# Reshaping a nanobody against a bacterial monooxygenase

The surface our nanobody covers is a helical stretch, a loop and adjoining strands of the antibiotic biosynthesis monooxygenase from Epibacterium ulvae. It mixes glutamines and charged side chains with aromatic and aliphatic ones. Nothing here is measured at the bench: every structure and every effect comes from a model's prediction.

The target: MTSAPDIRIFLTGYIDIPETLYATVMAALPTHVALTRAERGCLTFEVSEDNAVSGRLRVFEIFKDQTAFDAHQLRTQQSQWYQITREIPRHFQTAVGHPPETR

The starting nanobody: QVQLVESGGGLVQVGGSLRLSCVVSGSSFSLLPIGWYRQAPGKRREMVADILATGTTNYAGSVKGRFTISRDNAKKTSYLQMNNVKPEDTGVYYCRLDLPNRYWGQGTQVTVSS

Co-folded model of the target and the binder:
């Protein structure tokens, strides 16, 4: 056990891409992933298509701390990714120091 | 836990004005986009206006020039100033906070009477 608390921000979840947006979202995804992974405080950023649910992207993210997570949110809202995906409902959970538990 | 509470709805005469407020409890309000949506009976919820952390605003064409969105980060509050209201502005108005998830308030009713 370390002497300092684990302050990493974990995010897991998914989005369900409407069929009409699928091609547009998938075309934008590589840039969003690359830019997110280039953020100084991004430790992990993984997006994959769900094996069982068509059109579902599963997301797993780890950021160094709350400041890094906030910076990511600020960059995201100014990005083309946000404009493309802003009306797609997000089904995310966050936790500090560990991955979120299944509800 | 993020909570959004709308207030300021009510009955307003055609051509009148009304100001809605949305108070957000929770962290990071100043860093997140916030918006207003509305839903008339039997219709889909539609965007009215939003405002980014940078202060950049966007409006639905039907309200542009009549409604003004603003935010006060110190009070964690967004305002929607509704001027020159029309019957089609009637509906339940919701505020929405984005990122990482989407959070909705419970809504406030606006009714425009002739």
């Amino acid at each position: 056990m370390t002497s300092a608390p684990d302050i990493r921000i974990f995010l897991t979840g998914y989005i369900d891409i409407p069929e009409t947006l699928y091609a547009t979202v998938m075309a934008a995804l590589p840039t969003h992933v690359a830019l997110t992974r280039a953020e100084r405080g991004c430790l992990t950023f993984e997006v994959s298509e769900d094996n069982a649910v068509s059109g579902r992207l599963r997301v797993f993210e780890i950021f160094k701390d709350q400041t890094a997570f906030d910076a990511h949110q600020l960059r995201t809202q100014q990005s083309q990714w946000y404009q493309i995906t802003r009306e797609i409902p997000r089904h995310f959970q966050t936790a500090v120091g560990h991955p979120p538990e299944t509800r | 836990q993020v909570q959004l509470v709308e207030s300021g709805g009510g009955l307003v005469q055609v051509g009148g004005s009304l100001r809605l407020s949305c108070v957000v409890s929770g962290s990071s309000f100043s860093l997140l986009p916030i918006g207003w949506y509305r839903q008339a009976p039997g219709k889909r919820r539609e965007m009215v206006a939003d405002i980014l952390a940078t202060g950049t605003t966007n409006y639905a064409g039907s309200v542009k020039g009549r409604f003004t969105i603003s935010r006060d980060n110190a009070k964690k509050t967004s305002y929607l100033q509704m001027n020159n209201v029309k019957p089609e502005d009637t509906g339940v108005y919701y505020c929405r906070l984005d990122l990482p998830n989407r959070y909705w308030g419970q809504g406030t009713q606006v009714t425009v009477s002739s």

Each step modifies the parent, meaning the best design so far. Replaced residues belong to the binder, and the partners they touch belong to the target. Numbering runs sequentially along each chain, without an antibody scheme.

## 1. Leu52Phe

We begin in CDR2, where Leu52 grazes the target's Gln77 and Tyr82. With phenylalanine, predicted binding is reduced. No reliable pose emerges, so we can only guess that the ring is too bulky.

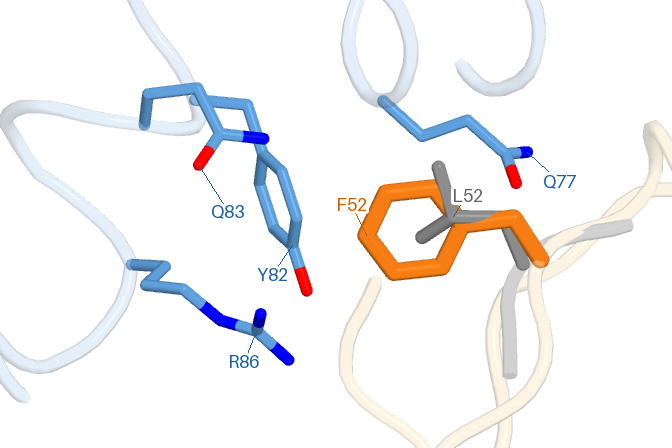
Leu52Phe near Gln77 and Tyr82, with the old side chain gray, the new one orange and target residues blue. Throughout, dashed lines are the polar contacts of just the one model drawn; the description keeps to bonds found in a majority of the models.

## 2. Pro100Ser

In CDR3, Pro100 rests against the target's Leu11, Phe69 and Gln73. Serine is predicted to be severely damaging, and the pose becomes uncertain. Proline's ring restrains the backbone, so losing it may loosen the loop.

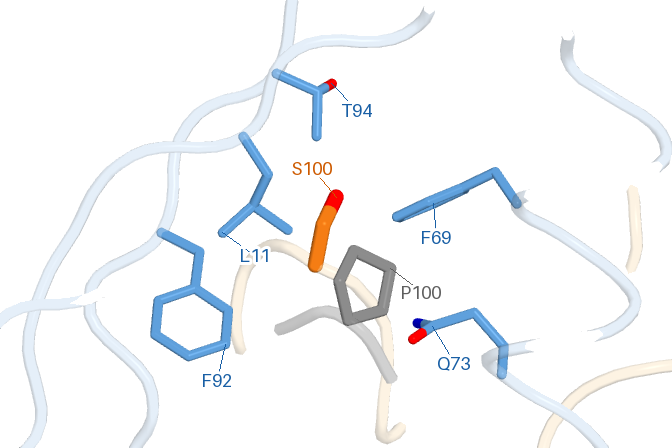
Pro100Ser with the target's Leu11, Phe69 and Gln73.

## 3. Leu99Tyr

Next door, Leu99 packs against the target's Thr76, Gln77, Tyr82 and Arg90. Tyrosine comes out ahead in the prediction and joins the parent. It finds different partners, hydrogen bonding to Gln66 and Asp70 and lying against Phe69, Asp70 and Gln73. The ring's reach and surface probably outweigh the hydrogen bonds to Gln77 that binder residues Leu31 and Ala53 lose.

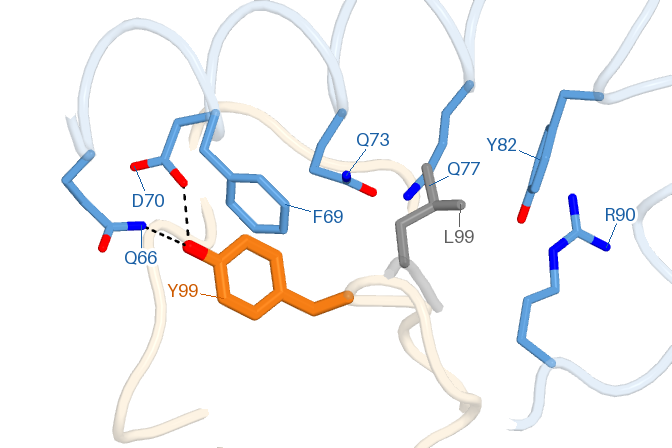
Leu99Tyr with the target's Gln66, Phe69, Asp70 and Gln73.

## 4. Pro33Ala, Tyr99Leu, Asn101Asp

Pro33 in CDR1 touches the target's Gln77, Tyr99 reaches Gln66 and Asp70, and Asn101 in CDR3 contacts Arg90 and bonds to the Phe92 backbone. The trio falls far behind in the prediction, with no dependable pose. It undoes the previous gain, but we cannot apportion the blame.

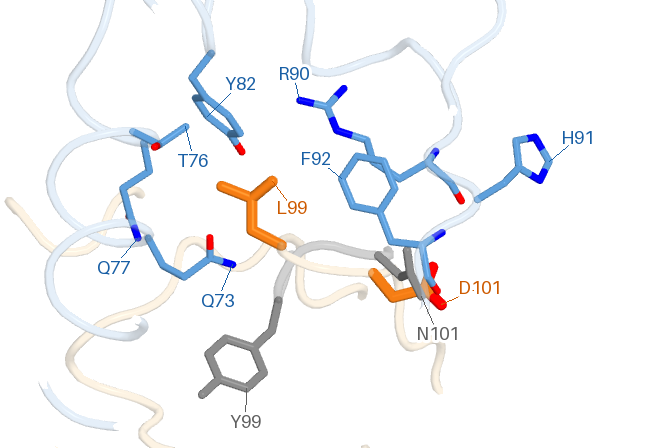
Tyr99Leu and Asn101Asp with the target's Gln77, Tyr82, Arg90 and Phe92.

## 5. Ser28Leu, Leu32Ile, Tyr99Asp

In CDR1, Ser28 brushes the target's Asp70 and Leu32 meets Gln73, while Tyr99 touches both. Predicted binding drops sharply, and the model cannot settle the complex. Trading a ring for a negative charge near Asp70 is one plausible cause.

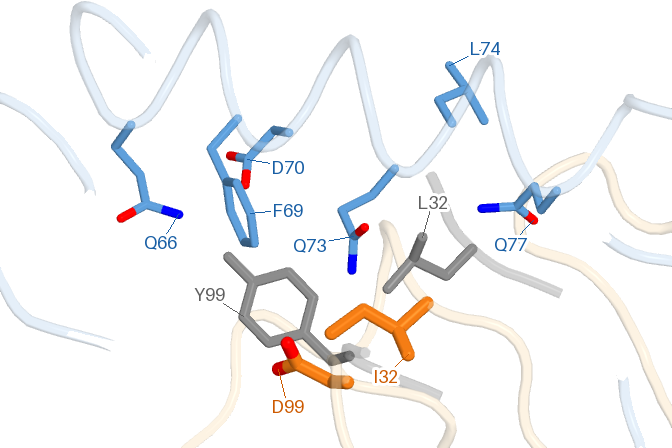
Tyr99Asp and Leu32Ile with the target's Phe69, Asp70 and Gln73.

## 6. Arg96His, Pro100His, Arg102His

Both CDR3 arginines form salt bridges with the target's Glu87, and Pro100 touches Leu11, Gln73 and Phe92. The histidines are predicted to be very damaging, leaving no trustworthy pose. Shorter and mostly neutral, histidine probably cannot sustain those bridges, though the proline is lost too.

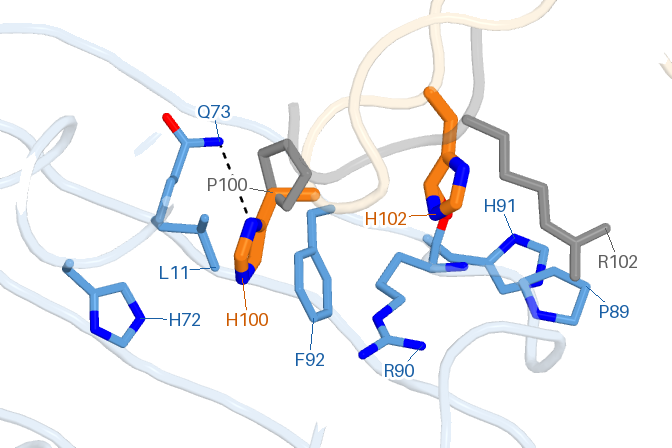
Pro100His and Arg102His with the target's Leu11, Gln73, Arg90 and Phe92.

## 7. Asp50Gln

Asp50 in CDR2 makes a salt bridge with the target's Arg86. Glutamine comes out behind in the prediction. It still hydrogen bonds to Arg86, which suggests that the charge itself matters.

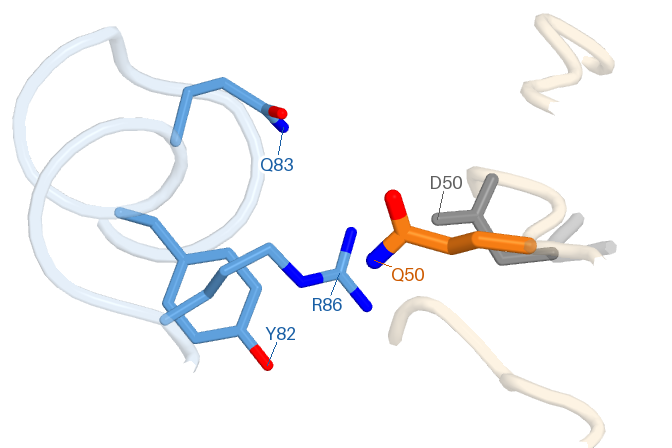
Asp50Gln with the target's Tyr82, Gln83 and Arg86.

## 8. Arg102Gln

Arg102 concentrates on the target's Glu87, with a salt bridge, packing and a bond to its backbone. With glutamine, predicted binding is improved, and we carry it forward. Gln102 bonds to the backbone of Arg86, Ile88 and Arg90 and packs against Pro89 and Arg90, while the binder's Asp98 gains a salt bridge to Arg90. A neutral amide seems to suit this arginine-flanked loop, and the binder's Arg96 still pairs with Glu87.

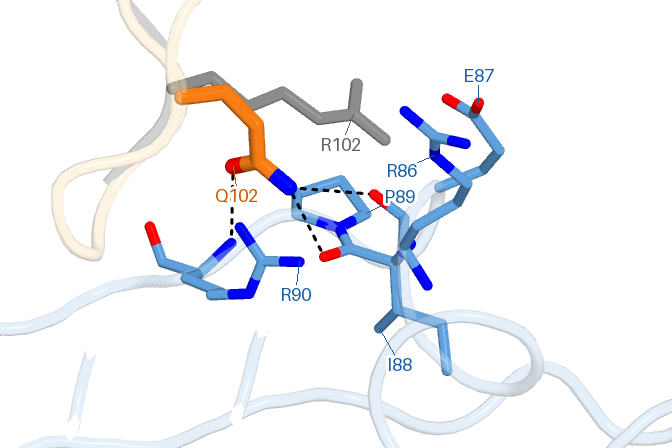
Arg102Gln with the target's Arg86, Glu87, Ile88, Pro89 and Arg90.

## 9. Ser28Asn

Ser28 only skims the target's Asp70. Asparagine is predicted to be tolerated, with essentially no change, so we keep the parent. Its contact is equally faint, as we might expect at the interface's rim.

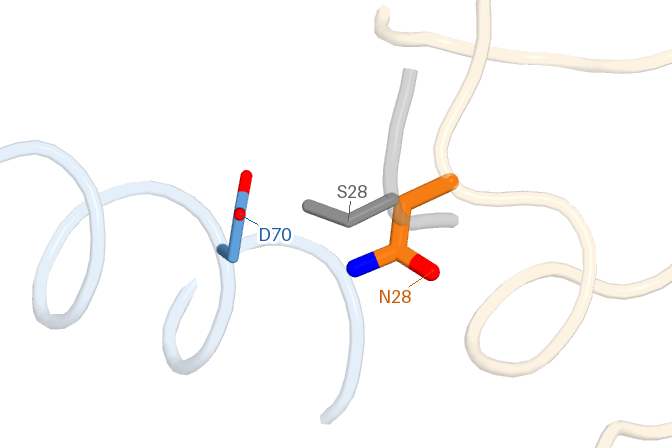
Ser28Asn beside the target's Asp70.

## 10. Asn101Asp

Asn101 lies against the target's Phe92 and bonds to its backbone. Aspartate greatly reduces predicted binding, and no firm pose remains. Similar in shape, it lacks the amide's hydrogen bond donor and is costly to bury. This replacement could also account for much of step 4.

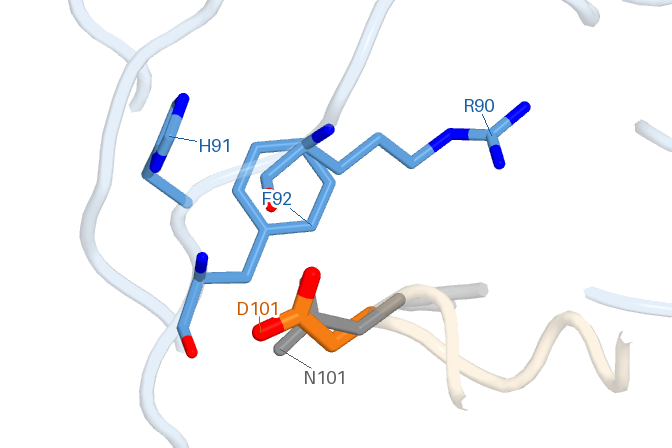
Asn101Asp with the target's Arg90, His91 and Phe92.

## 11. Arg96Val, Asp98His, Gln102Trp

In CDR3, Arg96 pairs with the target's Glu87, Asp98 engages Gln77, Tyr82 and Arg90, and Gln102 holds the loop backbone. This variant comes out far behind in the prediction, without a credible pose. Stripping so much polar bonding is the likely cause, though no single replacement is isolated.

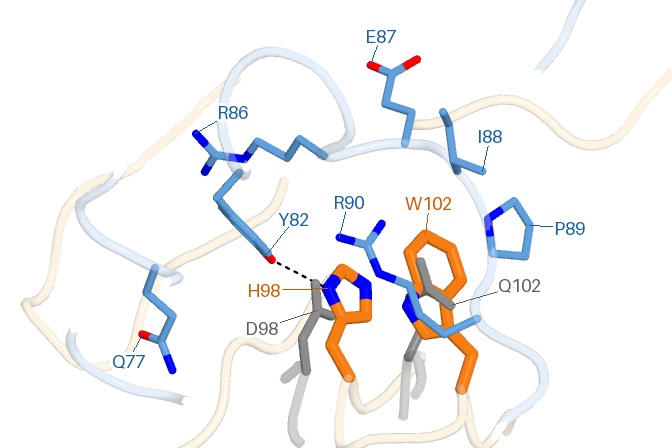
Gln102Trp and Asp98His with the target's Tyr82, Glu87, Pro89 and Arg90.

## 12. Ser28His, Pro33Lys, Ala53Gly

Ser28 and CDR2's Ala53 lightly touch the target's Asp70 and Leu74, respectively, and Pro33 sits against Gln77. Together the replacements are predicted to be damaging. His28 and Gly53 make no lasting contact. Lys33 bonds to Gln77 through its backbone and packs against Tyr82, but its charge near Arg86 may bring repulsion.

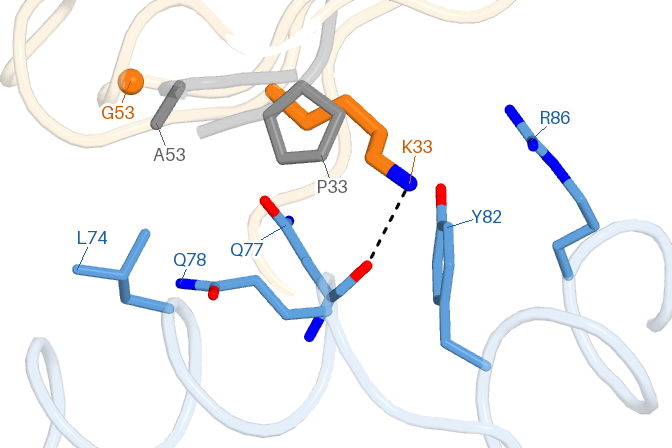
Pro33Lys and Ala53Gly with the target's Leu74, Gln77, Tyr82 and Arg86.

## 13. Pro100Leu

Pro100 now touches the target's Leu11, Phe69, Gln73 and Phe92, and its backbone bonds to Arg90. Predicted binding is much reduced with leucine. Leu100 pairs backbones with Phe92 and touches Thr94, while the binder's Asp98 loses contacts with Gln77 and Tyr82. Since polar and greasy substitutes both fare poorly, proline's hold on loop shape probably matters most.

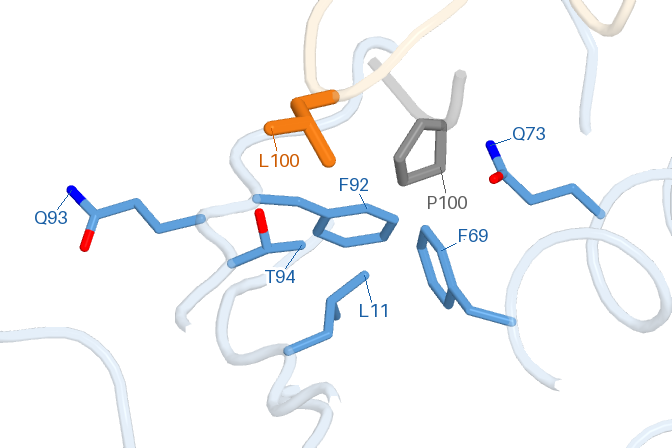
Pro100Leu with the target's Leu11, Phe69, Phe92 and Thr94.

## 14. Leu31Thr, Leu32Gln, Tyr99Phe

In CDR1, Leu31 touches the target's Leu74 and Leu32 touches Gln73, while Tyr99 bonds to Gln66 and Asp70. The combination is predicted to be highly advantageous and becomes the parent. Phe99 settles among Gln73, Thr76, Gln77, Tyr82 and Arg90, much where leucine started. Thr31 packs against Asp70 and Leu74, Gln32 has no steady partner, and the binder's Thr31 and Ala53 restore backbone bonds to Gln77. Perhaps a ring without a hydroxyl fills the original niche better, but the three replacements share the credit.

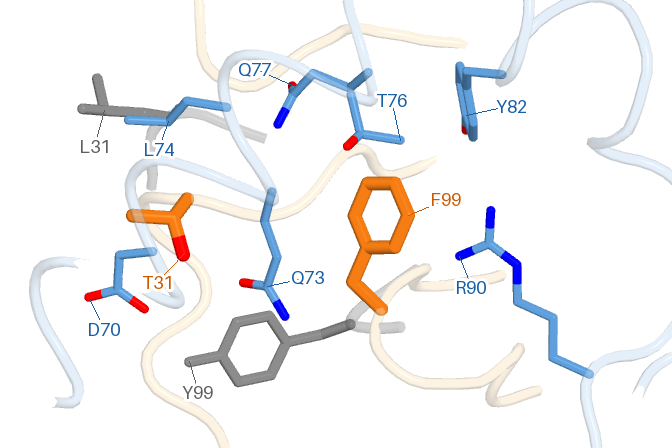
Tyr99Phe and Leu31Thr with the target's Asp70, Leu74, Gln77, Tyr82 and Arg90.

## 15. Thr31Leu, Asp98Ile, Gln102Glu

Thr31 contacts the target's Asp70, Leu74 and Gln77, Asp98 bonds to Tyr82, and Gln102 grips the loop backbone. Predicted binding falls steeply, and the placement is unreliable. Lost hydrogen bonds at binder positions 98 and 102 could both contribute.

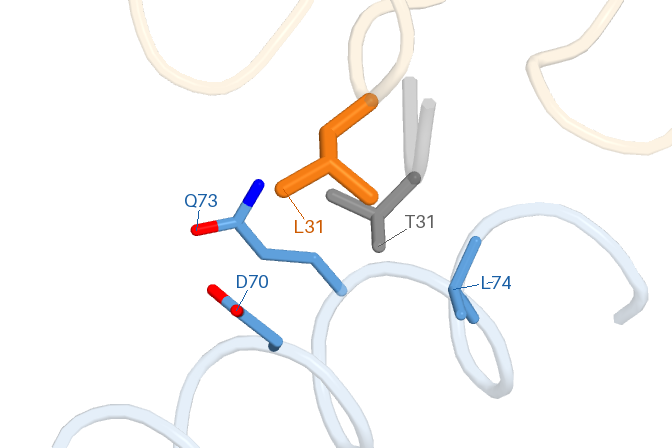
Thr31Leu with the target's Asp70, Gln73 and Leu74.

## 16. Pro33Thr, Ala53His, Asn101Trp

Pro33 packs against the target's Gln77 and Tyr82, Ala53's backbone bonds to Gln77, and Asn101 bonds to the Phe92 backbone. The set finishes far behind in the prediction. Yet Thr33 bonds to Gln77, His53 bonds to Gln78, and Trp101 spreads over Arg90, Phe92 and Gln93. The Phe92 bond disappears and the binder's Phe99 and Pro100 lose their hold on Arg90, so the new contacts may come at CDR3's expense.

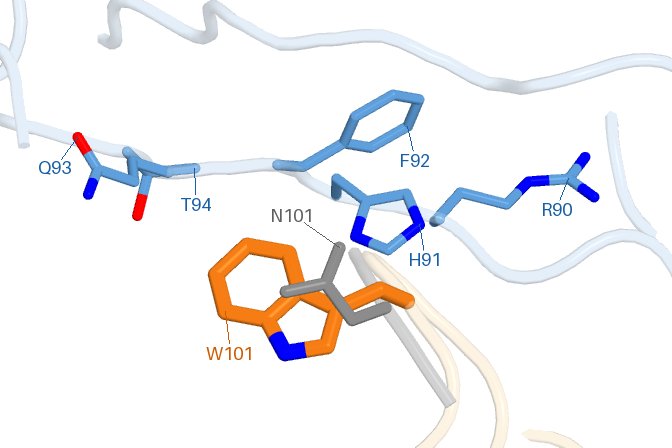
Asn101Trp with the target's Arg90, Phe92 and Gln93.

## 17. Arg96Gly

Arg96 bridges to the target's Glu87 and bonds to the backbone of Arg86, despite their like charges. Glycine is predicted to be severely damaging, and no convincing pose survives. It removes the side chain that makes these links and may also slacken the base of CDR3.

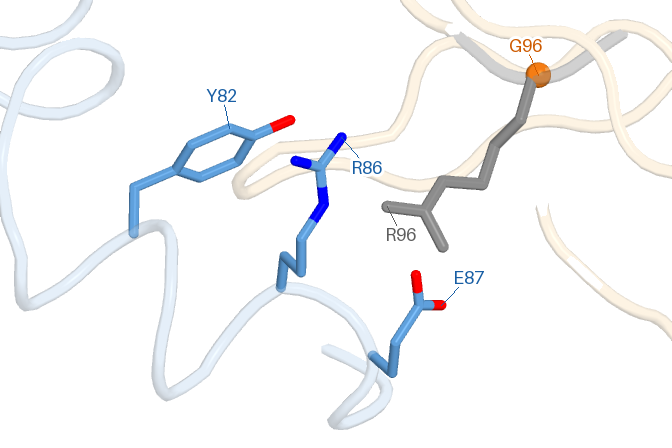
Arg96Gly, laid onto the parent's pose, with the target's Tyr82, Arg86 and Glu87.

## 18. Gln102Glu

Gln102 bonds to the backbone of the target's Arg86, Ile88 and Arg90. Glutamate leaves predicted binding greatly reduced. Only packing against Pro89 remains, and the binder's Arg96 loses its bridge to Glu87. A carboxylate cannot donate hydrogen bonds to backbone carbonyls, which probably explains the loss.

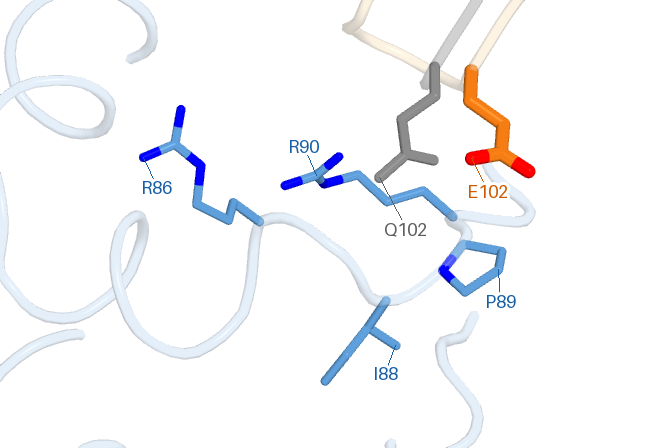
Gln102Glu with the target's Arg86, Ile88, Pro89 and Arg90.

## What this target wants

The best design comes from step 14, carrying Leu31Thr, Leu32Gln, Leu99Phe and Arg102Gln. It comes out far ahead of the start in the prediction, with a confidently modelled interface.

Its sequence: QVQLVESGGGLVQVGGSLRLSCVVSGSSFSTQPIGWYRQAPGKRREMVADILATGTTNYAGSVKGRFTISRDNAKKTSYLQMNNVKPEDTGVYYCRLDFPNQYWGQGTQVTVSS

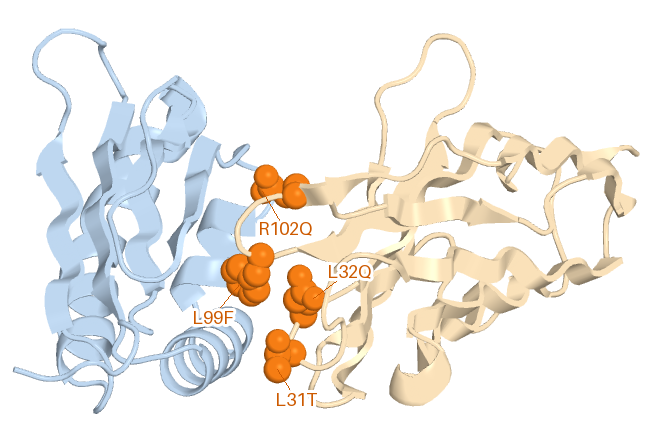
The final complex, with the target pale blue, the binder pale orange and side chains that differ from the start as orange spheres.

The predictions favor an interface carried by the binder's CDR3. They favor an aromatic ring at position 99, best as phenylalanine alongside Thr31 and Gln32, and proline at 100. Neutral amides at 101 and 102 suit the target's exposed backbone from Arg86 to Phe92. Opposite charges are preferred too: the binder's Arg96 facing the target's Glu87, and its Asp50 facing Arg86. Asp98, which bonds to the target's Tyr82, and Pro33 look worth keeping, though neither is tested alone.

The predictions argue against acids at binder positions 101 and 102, giving up Pro100 or Arg96, neutralizing Asp50, and putting phenylalanine at 52. On this surface, they favor a shaped loop whose hydrogen bond donors meet the target's backbone.